# Mutating a nanobody against MurD

The target is MurD, a bacterial ligase of cell wall synthesis: MERIRGVDGVLFVNDSKATNAEAAAPALAAYPRIRWIVGGQAKTRELGETAKSLSHVVKAYTIGEAGPMFAALLGEAGVDVAECETLEKATKCAAEDSQAGDTILLSPAAASFDQFKDFEDRGDAFKRLVGEL

The starting binder is a 119-residue nanobody: QVQLQESGGGLVQAGGSLRLSCAASGSISSLNNIGWYRQAPGKLRELVAAILKRDITSYADSVKGRFTISRDNAKNTVYLQMNSLKAEDTAVYYCNALQRPSGKTYDYWGQGTQVTVSS

Modelled complex:
């Protein structure tokens, strides 16, 4: 997990290396108020260990090929969801929704190959988008 | 209807201590994912400390080693022990609970308690 220092009292966390639910779960457990950017190329059709920390999620922002799948699973679990399709839209929507004290977390629980070269490229894109806010 | 009630704020000399309480009532049935936030005049609200699932605690870097968050399930209360207080700790302190008791997310904030640290 990489903390991108806060903007207007909002913490941004780059966890783009989380390419499955097991890898994403620790970040969800670590923060109390999460706006969760999730999705990409699906490896599982389940929330897995991330389901244990949904009480930390204020809203989810789904992206990529697996976006609709995550929206359905999270919506069924009672999580508020915005379907954003792209990392750019998700980052902007989460920032617009946010309050001071929120964490905007990129922990996609999915591979990046549908929209990026690799997870490092996705993480670099997130950092660039945060810098442009 | 009061769901979270803060208490224990006040005026204190630098280097002193205060203990804040956040009493939970009504539909709040779990003391997990309860946090303390603060807002100083002209500043944005920031996380101070939180109790998360499995008794994991989280602290802002500016308060680590000085502040301790704890809970008392029997009293349905979360505490913030604030030691070695500094002028920059002066703020209104808010309690927040993000809860999902029936699969829907509820976001509760208290009204806040003033902490003033004099030099």
């Amino acid at each position: 997990m990489e903390r991108i220092r806060g903007v207007d009292g909002v913490l941004f966390v780059n966890d783009s290396k989380a390419t499955n639910a097991e890898a994403a779960a620790p970040a969800l457990a670590a923060y109390p108020r999460i706006r969760w950017i999730v999705g990409g190329q699906a490896k599982t059709r389940e929330l897995g260990e991330t389901a244990k920390s949904l009480s930390h999620v204020v809203k989810a922002y789904t992206i990529g090929e697996a976006g609709p799948m995550f929206a359905a699973l999270l919506g069924e679990a009672g999580v508020d969801v915005a379907e954003c399709e792209t990392l750019e839209k998700a980052t902007k929507c989460a920032a617009e929704d946010s309050q001071a004290g929120d964490t905007i977390l990129l922990s996609p629980a999915a591979a990046s190959f549908d929209q990026f070269k690799d997870f490092e490229d996705r993480g670099d894109a997130f950092k660039r988008l945060v810098g442009e806010l | 209807q009061v769901q979270l009630q803060e208490s224990g704020g006040g005026l204190v000399q630098a280097g002193g201590s205060l203990r804040l309480s956040c009493a939970a009532s009504g539909s709040i049935s779990s003391l997990n994912n309860i946090g303390w936030y603060r807002q100083a005049p002209g500043k944005l609200r920031e996380l101070v400390a939180a109790i998360l699932k499995r008794d994991i605690t989280s602290y802002a870097d500016s308060v680590k080693g000085r502040f301790t968050i704890s809970r008392d399930n029997a009293k349905n209360t979360v505490y913030l022990q604030m030691n070695s207080l500094k002028a920059e700790d002066t703020a209104v302190y808010y309690c927040n609970a993000l809860q999902r008791p029936s699969g829907k997310t509820y976001d509760y904030w208290g009204q806040g308690t003033q902490v003033t640290v004099s030099s």

Numbering is sequential along each chain, with no antibody numbering scheme. All structures and binding effects here are computed predictions, not laboratory measurements.

The site on MurD combines loops and helices. Target P32, R33 and H56 lie at its center, with K52, L54, S55 and A77 facing the binder's CDR loops, and D8 and Q99 to G101 facing its framework. Each mutant is made from the running best, initially the starting design, and compared with it.

## Mutant 1: L31I

Binder L31, in CDR1, has no stable contact with the target. L31I is predicted to lower affinity and is dropped. The mutant has no reliable modelled pose. Branching nearer the backbone may disturb the loop, but the contacts offer no explanation.

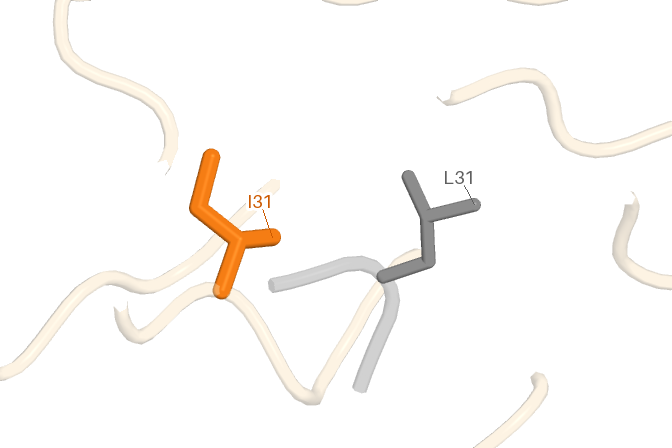
L31I overlaid on the earlier pose, with the old side chain gray and the new one orange; target residues, blue in other close-ups, are too distant to appear. In every panel, a dashed line is a polar contact in that particular model; only those that persist from model to model count as bonds in the text.

## Mutant 2: L98V

Binder L98, in CDR3, rests against target R33, H56 and V58. Shortening it to valine gives a predicted loss of affinity. No convincing complex emerges, perhaps because valine cannot span the surface that leucine covers.

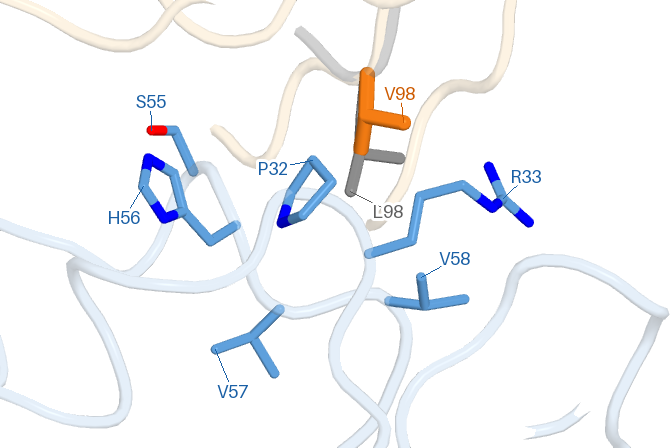
L98V overlaid on the earlier pose, near target R33, H56 and V58.

## Mutant 3: R54K

Binder R54, in CDR2, has no consistent partner on the target, and lysine keeps its charge. The computed binding call for R54K is a loss. The mutant's placement is uncertain, and no lost contact accounts for the result.

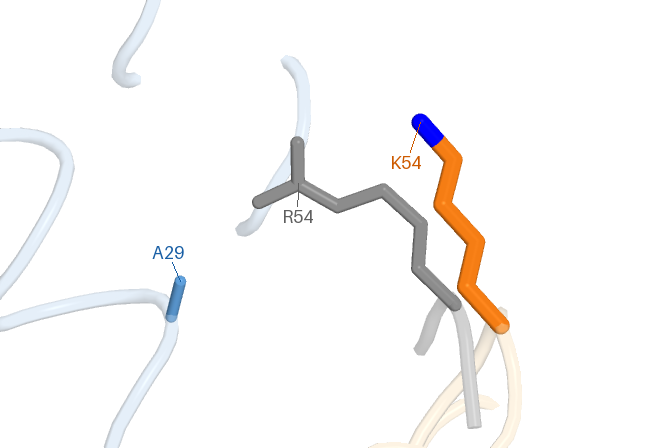
R54K overlaid on the earlier pose, near target A29.

## Mutant 4: N96V

Binder N96, at the base of CDR3, only grazes target R33. Following N96V, predicted binding is reduced. There is no dependable pose to inspect, but a nonpolar side chain may be a poorer neighbor for arginine than an amide is.

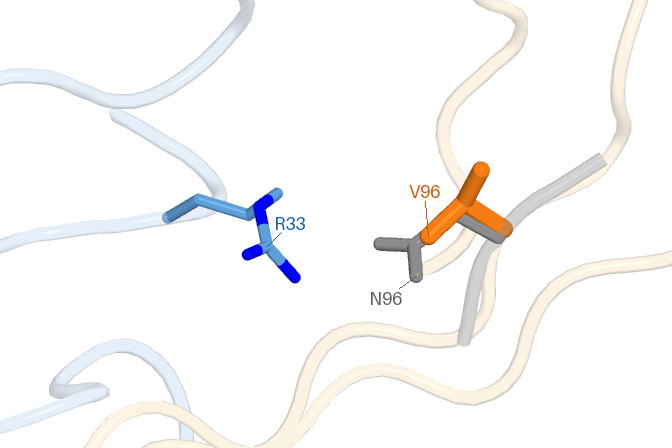
N96V overlaid on the earlier pose, near target R33.

## Mutant 5: R54G

This mutation removes the side chain of binder R54, which has no lasting target contact. With R54G in place, predicted binding is stronger than for the running best, and the mutation is carried forward. G54 makes no lasting contact either, so the effect is probably indirect. Glycine may let CDR2 adopt a backbone shape that is less accessible to arginine or lysine.

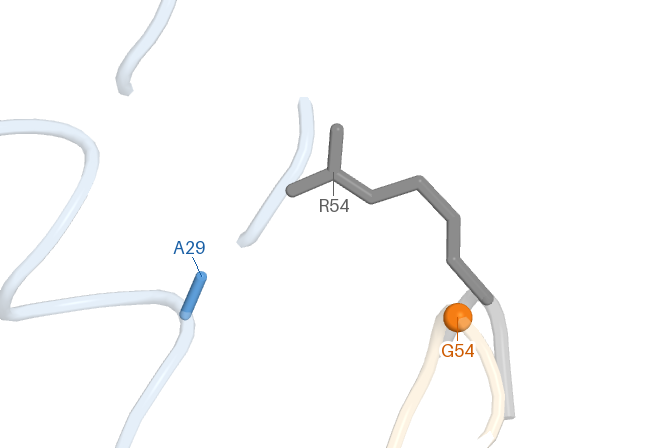
R54G near target A29.

## Mutant 6: N96G

In the running best, now carrying R54G, binder N96 hydrogen-bonds to target R33. Once N96G is made, the modelled interaction is severely undermined. No trustworthy pose is found. Glycine has no amide to accept that bond and may also loosen the base of CDR3.

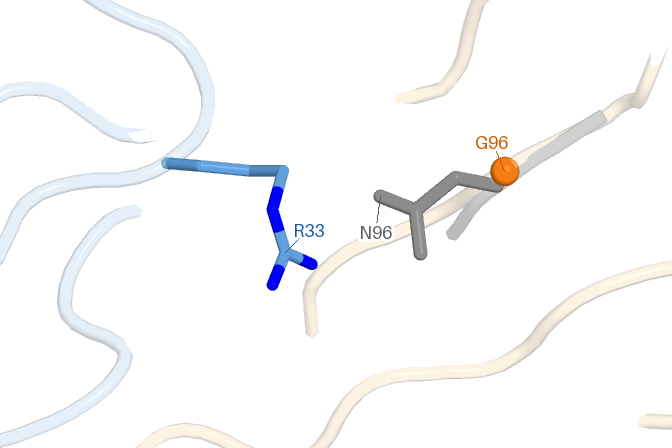
N96G overlaid on the earlier pose, near target R33.

## Mutant 7: D107N

Binder D107, in CDR3, forms a salt bridge with target R33. D107N is predicted to lower affinity sharply, and the complex becomes uncertain. Asparagine has nearly the shape of aspartate but is neutral, which suggests that the negative charge is what matters.

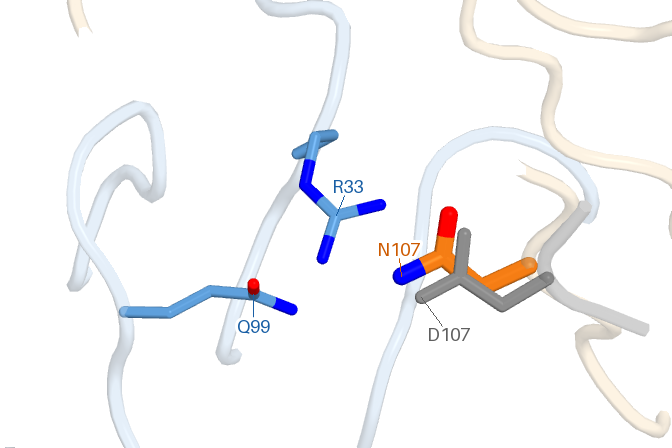
D107N overlaid on the earlier pose, near target R33 and Q99.

## Mutant 8: N96S

Serine replaces binder N96, a hydrogen-bond partner of target R33, with a shorter polar group. The result is a predicted affinity loss. The mutant cannot be placed with confidence; its hydroxyl may fall short of the arginine.

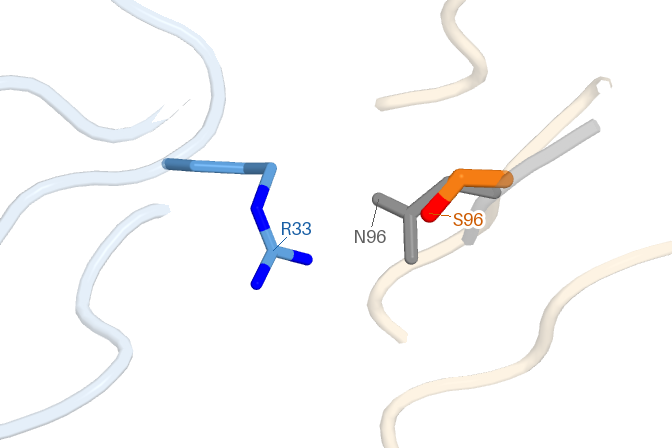
N96S near target R33.

## Mutant 9: K53V

Binder K53, in CDR2, hydrogen-bonds to the backbone of target K52. The computed binding call for K53V is a large gain, and the running best becomes K53V/R54G.

V53 gives up the old bond, but it lies against target H56 and hydrogen-bonds to that residue through its own backbone. The gain plausibly comes from seating CDR2 against the histidine. Removing a positive charge near target K52 may also help.

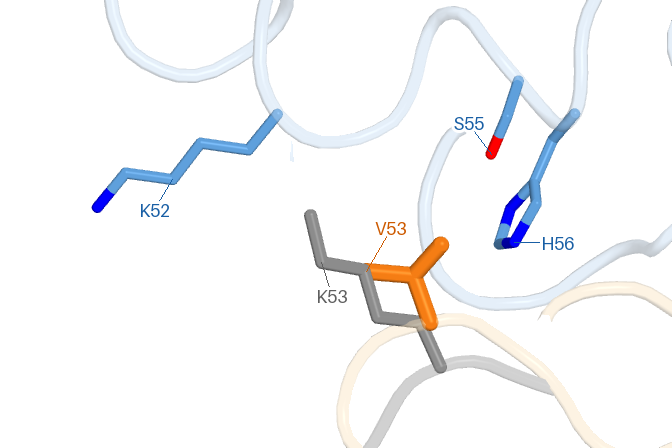
K53V near target K52, S55 and H56.

## Mutant 10: L52A

Binder L52, in CDR2, nestles against target A30, P32 and H56. Following L52A, predicted binding is greatly reduced, with no well-defined pose. A methyl group probably leaves a gap where leucine covers the proline and histidine rings.

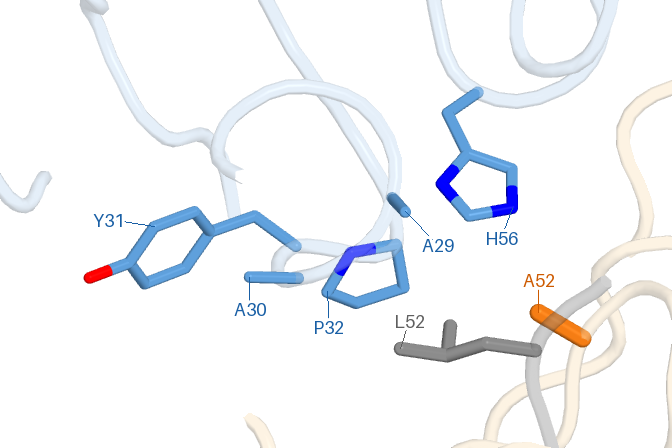
L52A near target A30, P32 and H56.

## Mutant 11: N33Q

Binder N33, in CDR1, hydrogen-bonds to the backbone of target P32 and S55 and sits against P32 and H56. With N33Q in place, predicted binding is much weaker than for the running best. No reliable pose results. Glutamine keeps the amide but adds a methylene, probably spoiling the fit to backbone atoms that have little freedom to move.

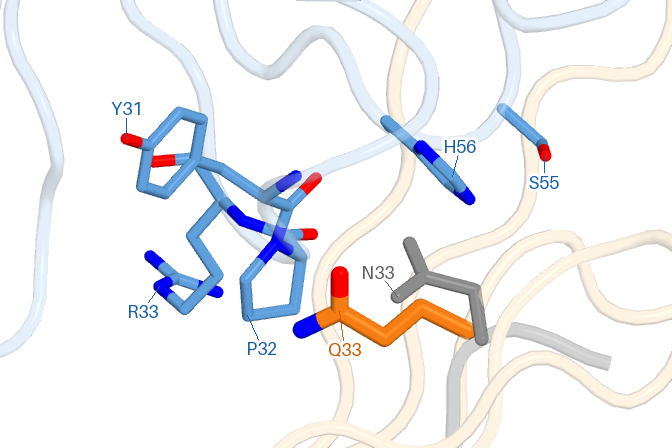
N33Q overlaid on the earlier pose, near target P32, S55 and H56.

## Mutant 12: L52Y

Tyrosine puts an aromatic ring where binder L52 meets target A30, P32 and H56. Once L52Y is made, the modelled interaction is greatly weakened. Y52 still touches target P32 and H56 but not A30, and binder V53 loses both its packing and its backbone hydrogen bond with H56. The ring seems to displace its neighbor. Together with L52A, this suggests a space sized for leucine.

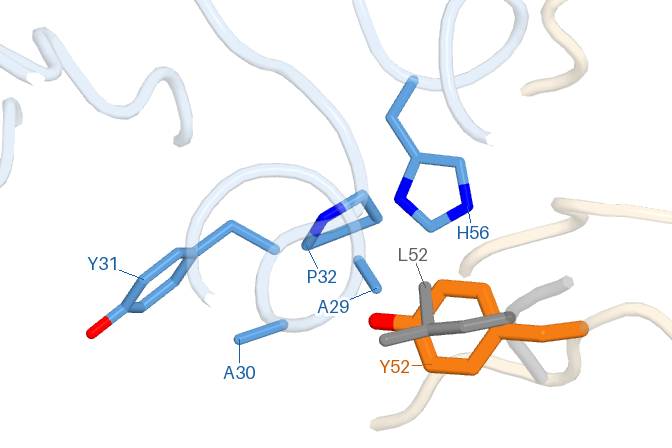
L52Y near target A30, P32 and H56.

## Mutant 13: D107K

This mutation reverses the charge of binder D107, the salt-bridge partner of target R33. D107K is predicted to be strongly affinity-lowering, and no credible pose is obtained. Lysine may repel the arginine, although D107N suggests that losing the acid is damaging enough.

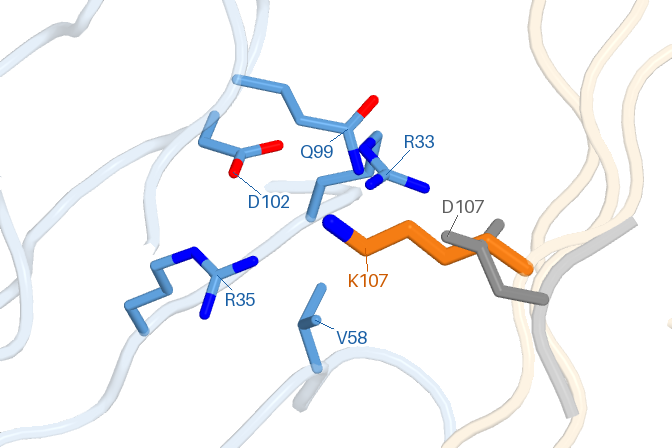
D107K overlaid on the earlier pose, near target R33, R35, V58, Q99 and D102.

## Mutant 14: R100Y

Binder R100, in CDR3, lies along target L54 and S55 and hydrogen-bonds to the backbone of A77. R100Y gives a predicted loss of affinity.

Y100 touches target L54, S55, A77, G78 and V79, and binder T105 gains a hydrogen bond to the backbone of target G78. However, the bond to A77 disappears, and binder N33 no longer packs against target P32. Broader contact at the edge apparently does not repay these losses.

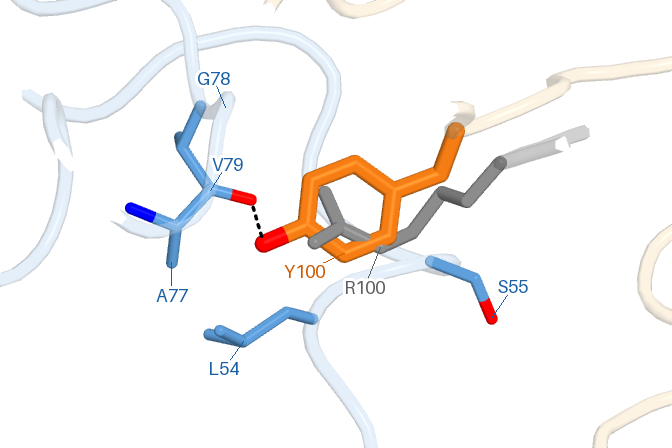
R100Y near target L54, S55, A77, G78 and V79.

## Mutant 15: N33R

Binder N33, which bridges the backbones of target P32 and S55, becomes a long, charged arginine. The computed binding call is a large loss. The pose is unresolved, but crowding is a likely cause, perhaps with repulsion from the target's own R33.

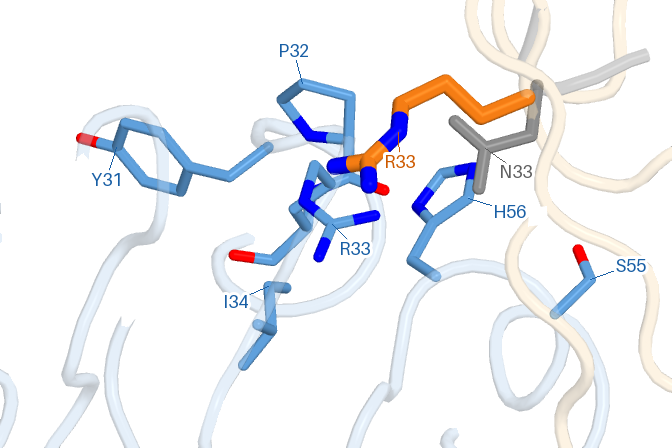
Binder N33R overlaid on the earlier pose, near target P32, R33, S55 and H56.

## Mutant 16: V53Y

Binder V53 touches target H56 and bonds to it through the binder backbone. Following V53Y, predicted binding is essentially unaltered, so valine stays. Y53 keeps the backbone hydrogen bond while its side chain leans on target K52 instead. That shared bond, or the absence of lysine's charge, may matter more here than side-chain size.

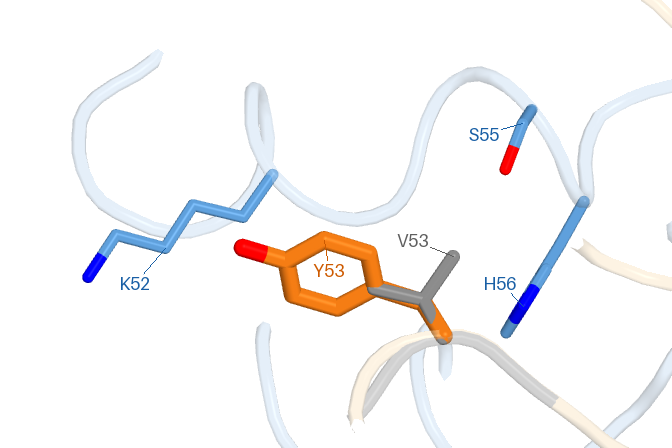
V53Y near target K52, S55 and H56.

## Mutant 17: N96S

Serine again replaces binder N96, which still hydrogen-bonds to target R33 in the K53V/R54G background. With N96S in place, predicted binding is weaker than for the running best. This time a pose is available, and S96 only brushes the arginine, supporting the idea that serine is too short.

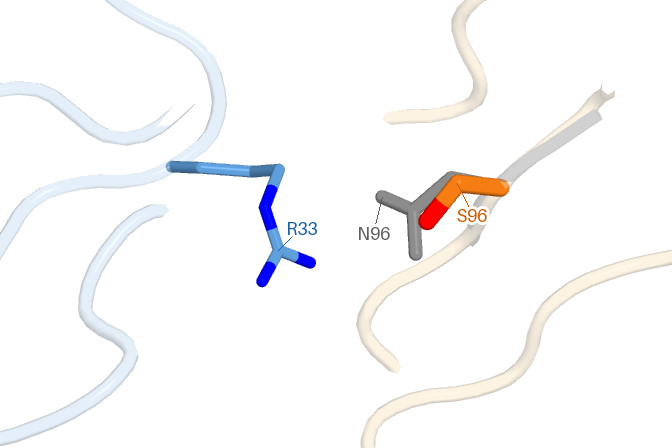
N96S near target R33.

## Mutant 18: N33T

A short, branched threonine replaces binder N33, the hydrogen-bond partner of the target backbone at P32 and S55. Once N33T is made, the modelled interaction is heavily undermined. T33 retains only the contact with target H56. Alongside glutamine and arginine, this suggests that the position needs both the amide and the length of asparagine.

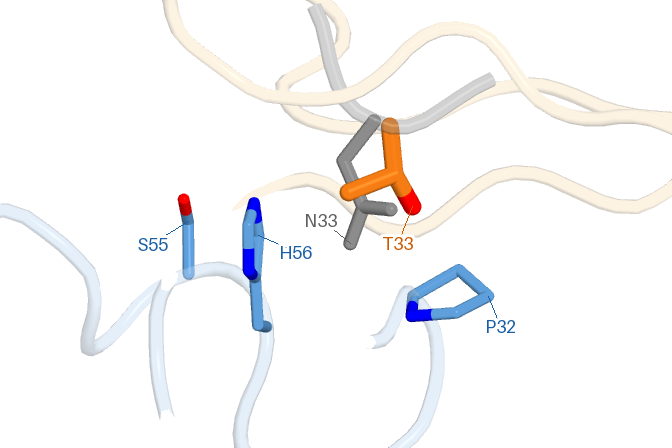
N33T near target P32, S55 and H56.

## The resulting design

The best design overall is K53V/R54G: QVQLQESGGGLVQAGGSLRLSCAASGSISSLNNIGWYRQAPGKLRELVAAILVGDITSYADSVKGRFTISRDNAKNTVYLQMNSLKAEDTAVYYCNALQRPSGKTYDYWGQGTQVTVSS

It is predicted to bind far better than the starting nanobody, although confidence in its modelled interface is only moderate.

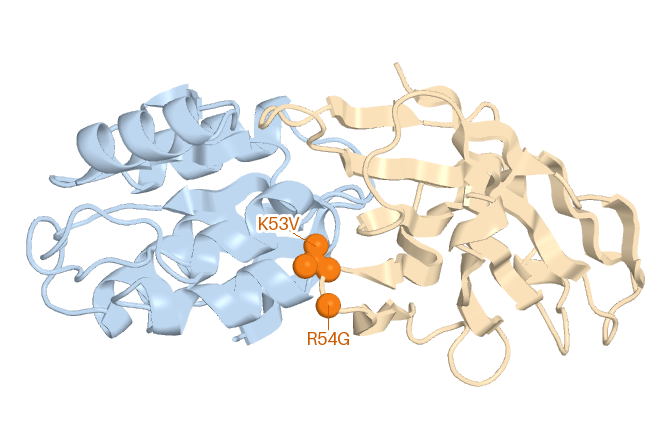
The final complex, with MurD pale blue, the binder pale orange and the K53V/R54G mutations as orange spheres.

## What MurD wants from a binder

Around target P32 and H56, the predictions favor a precise fit: asparagine at binder position 33 to bond to the target backbone, and leucines at 52 and 98 for packing. Around target R33, they favor a negative charge at binder 107 and a hydrogen-bonding asparagine at 96. At binder 100, arginine, which bonds to the backbone of target A77, is preferred to tyrosine. Binder Y37, L44, R45, L47, A50 and W109 also line the interface, but their preferences are untested.

In CDR2, the predictions favor an uncharged residue at binder 53, valine or tyrosine, whose backbone can bond to target H56, followed by glycine at 54. They argue against resizing binder N33 or L52, shortening L98, removing the amide of N96, and neutralizing or reversing D107. Even conservative swaps without steady target contact, such as L31I and R54K, can cost predicted affinity.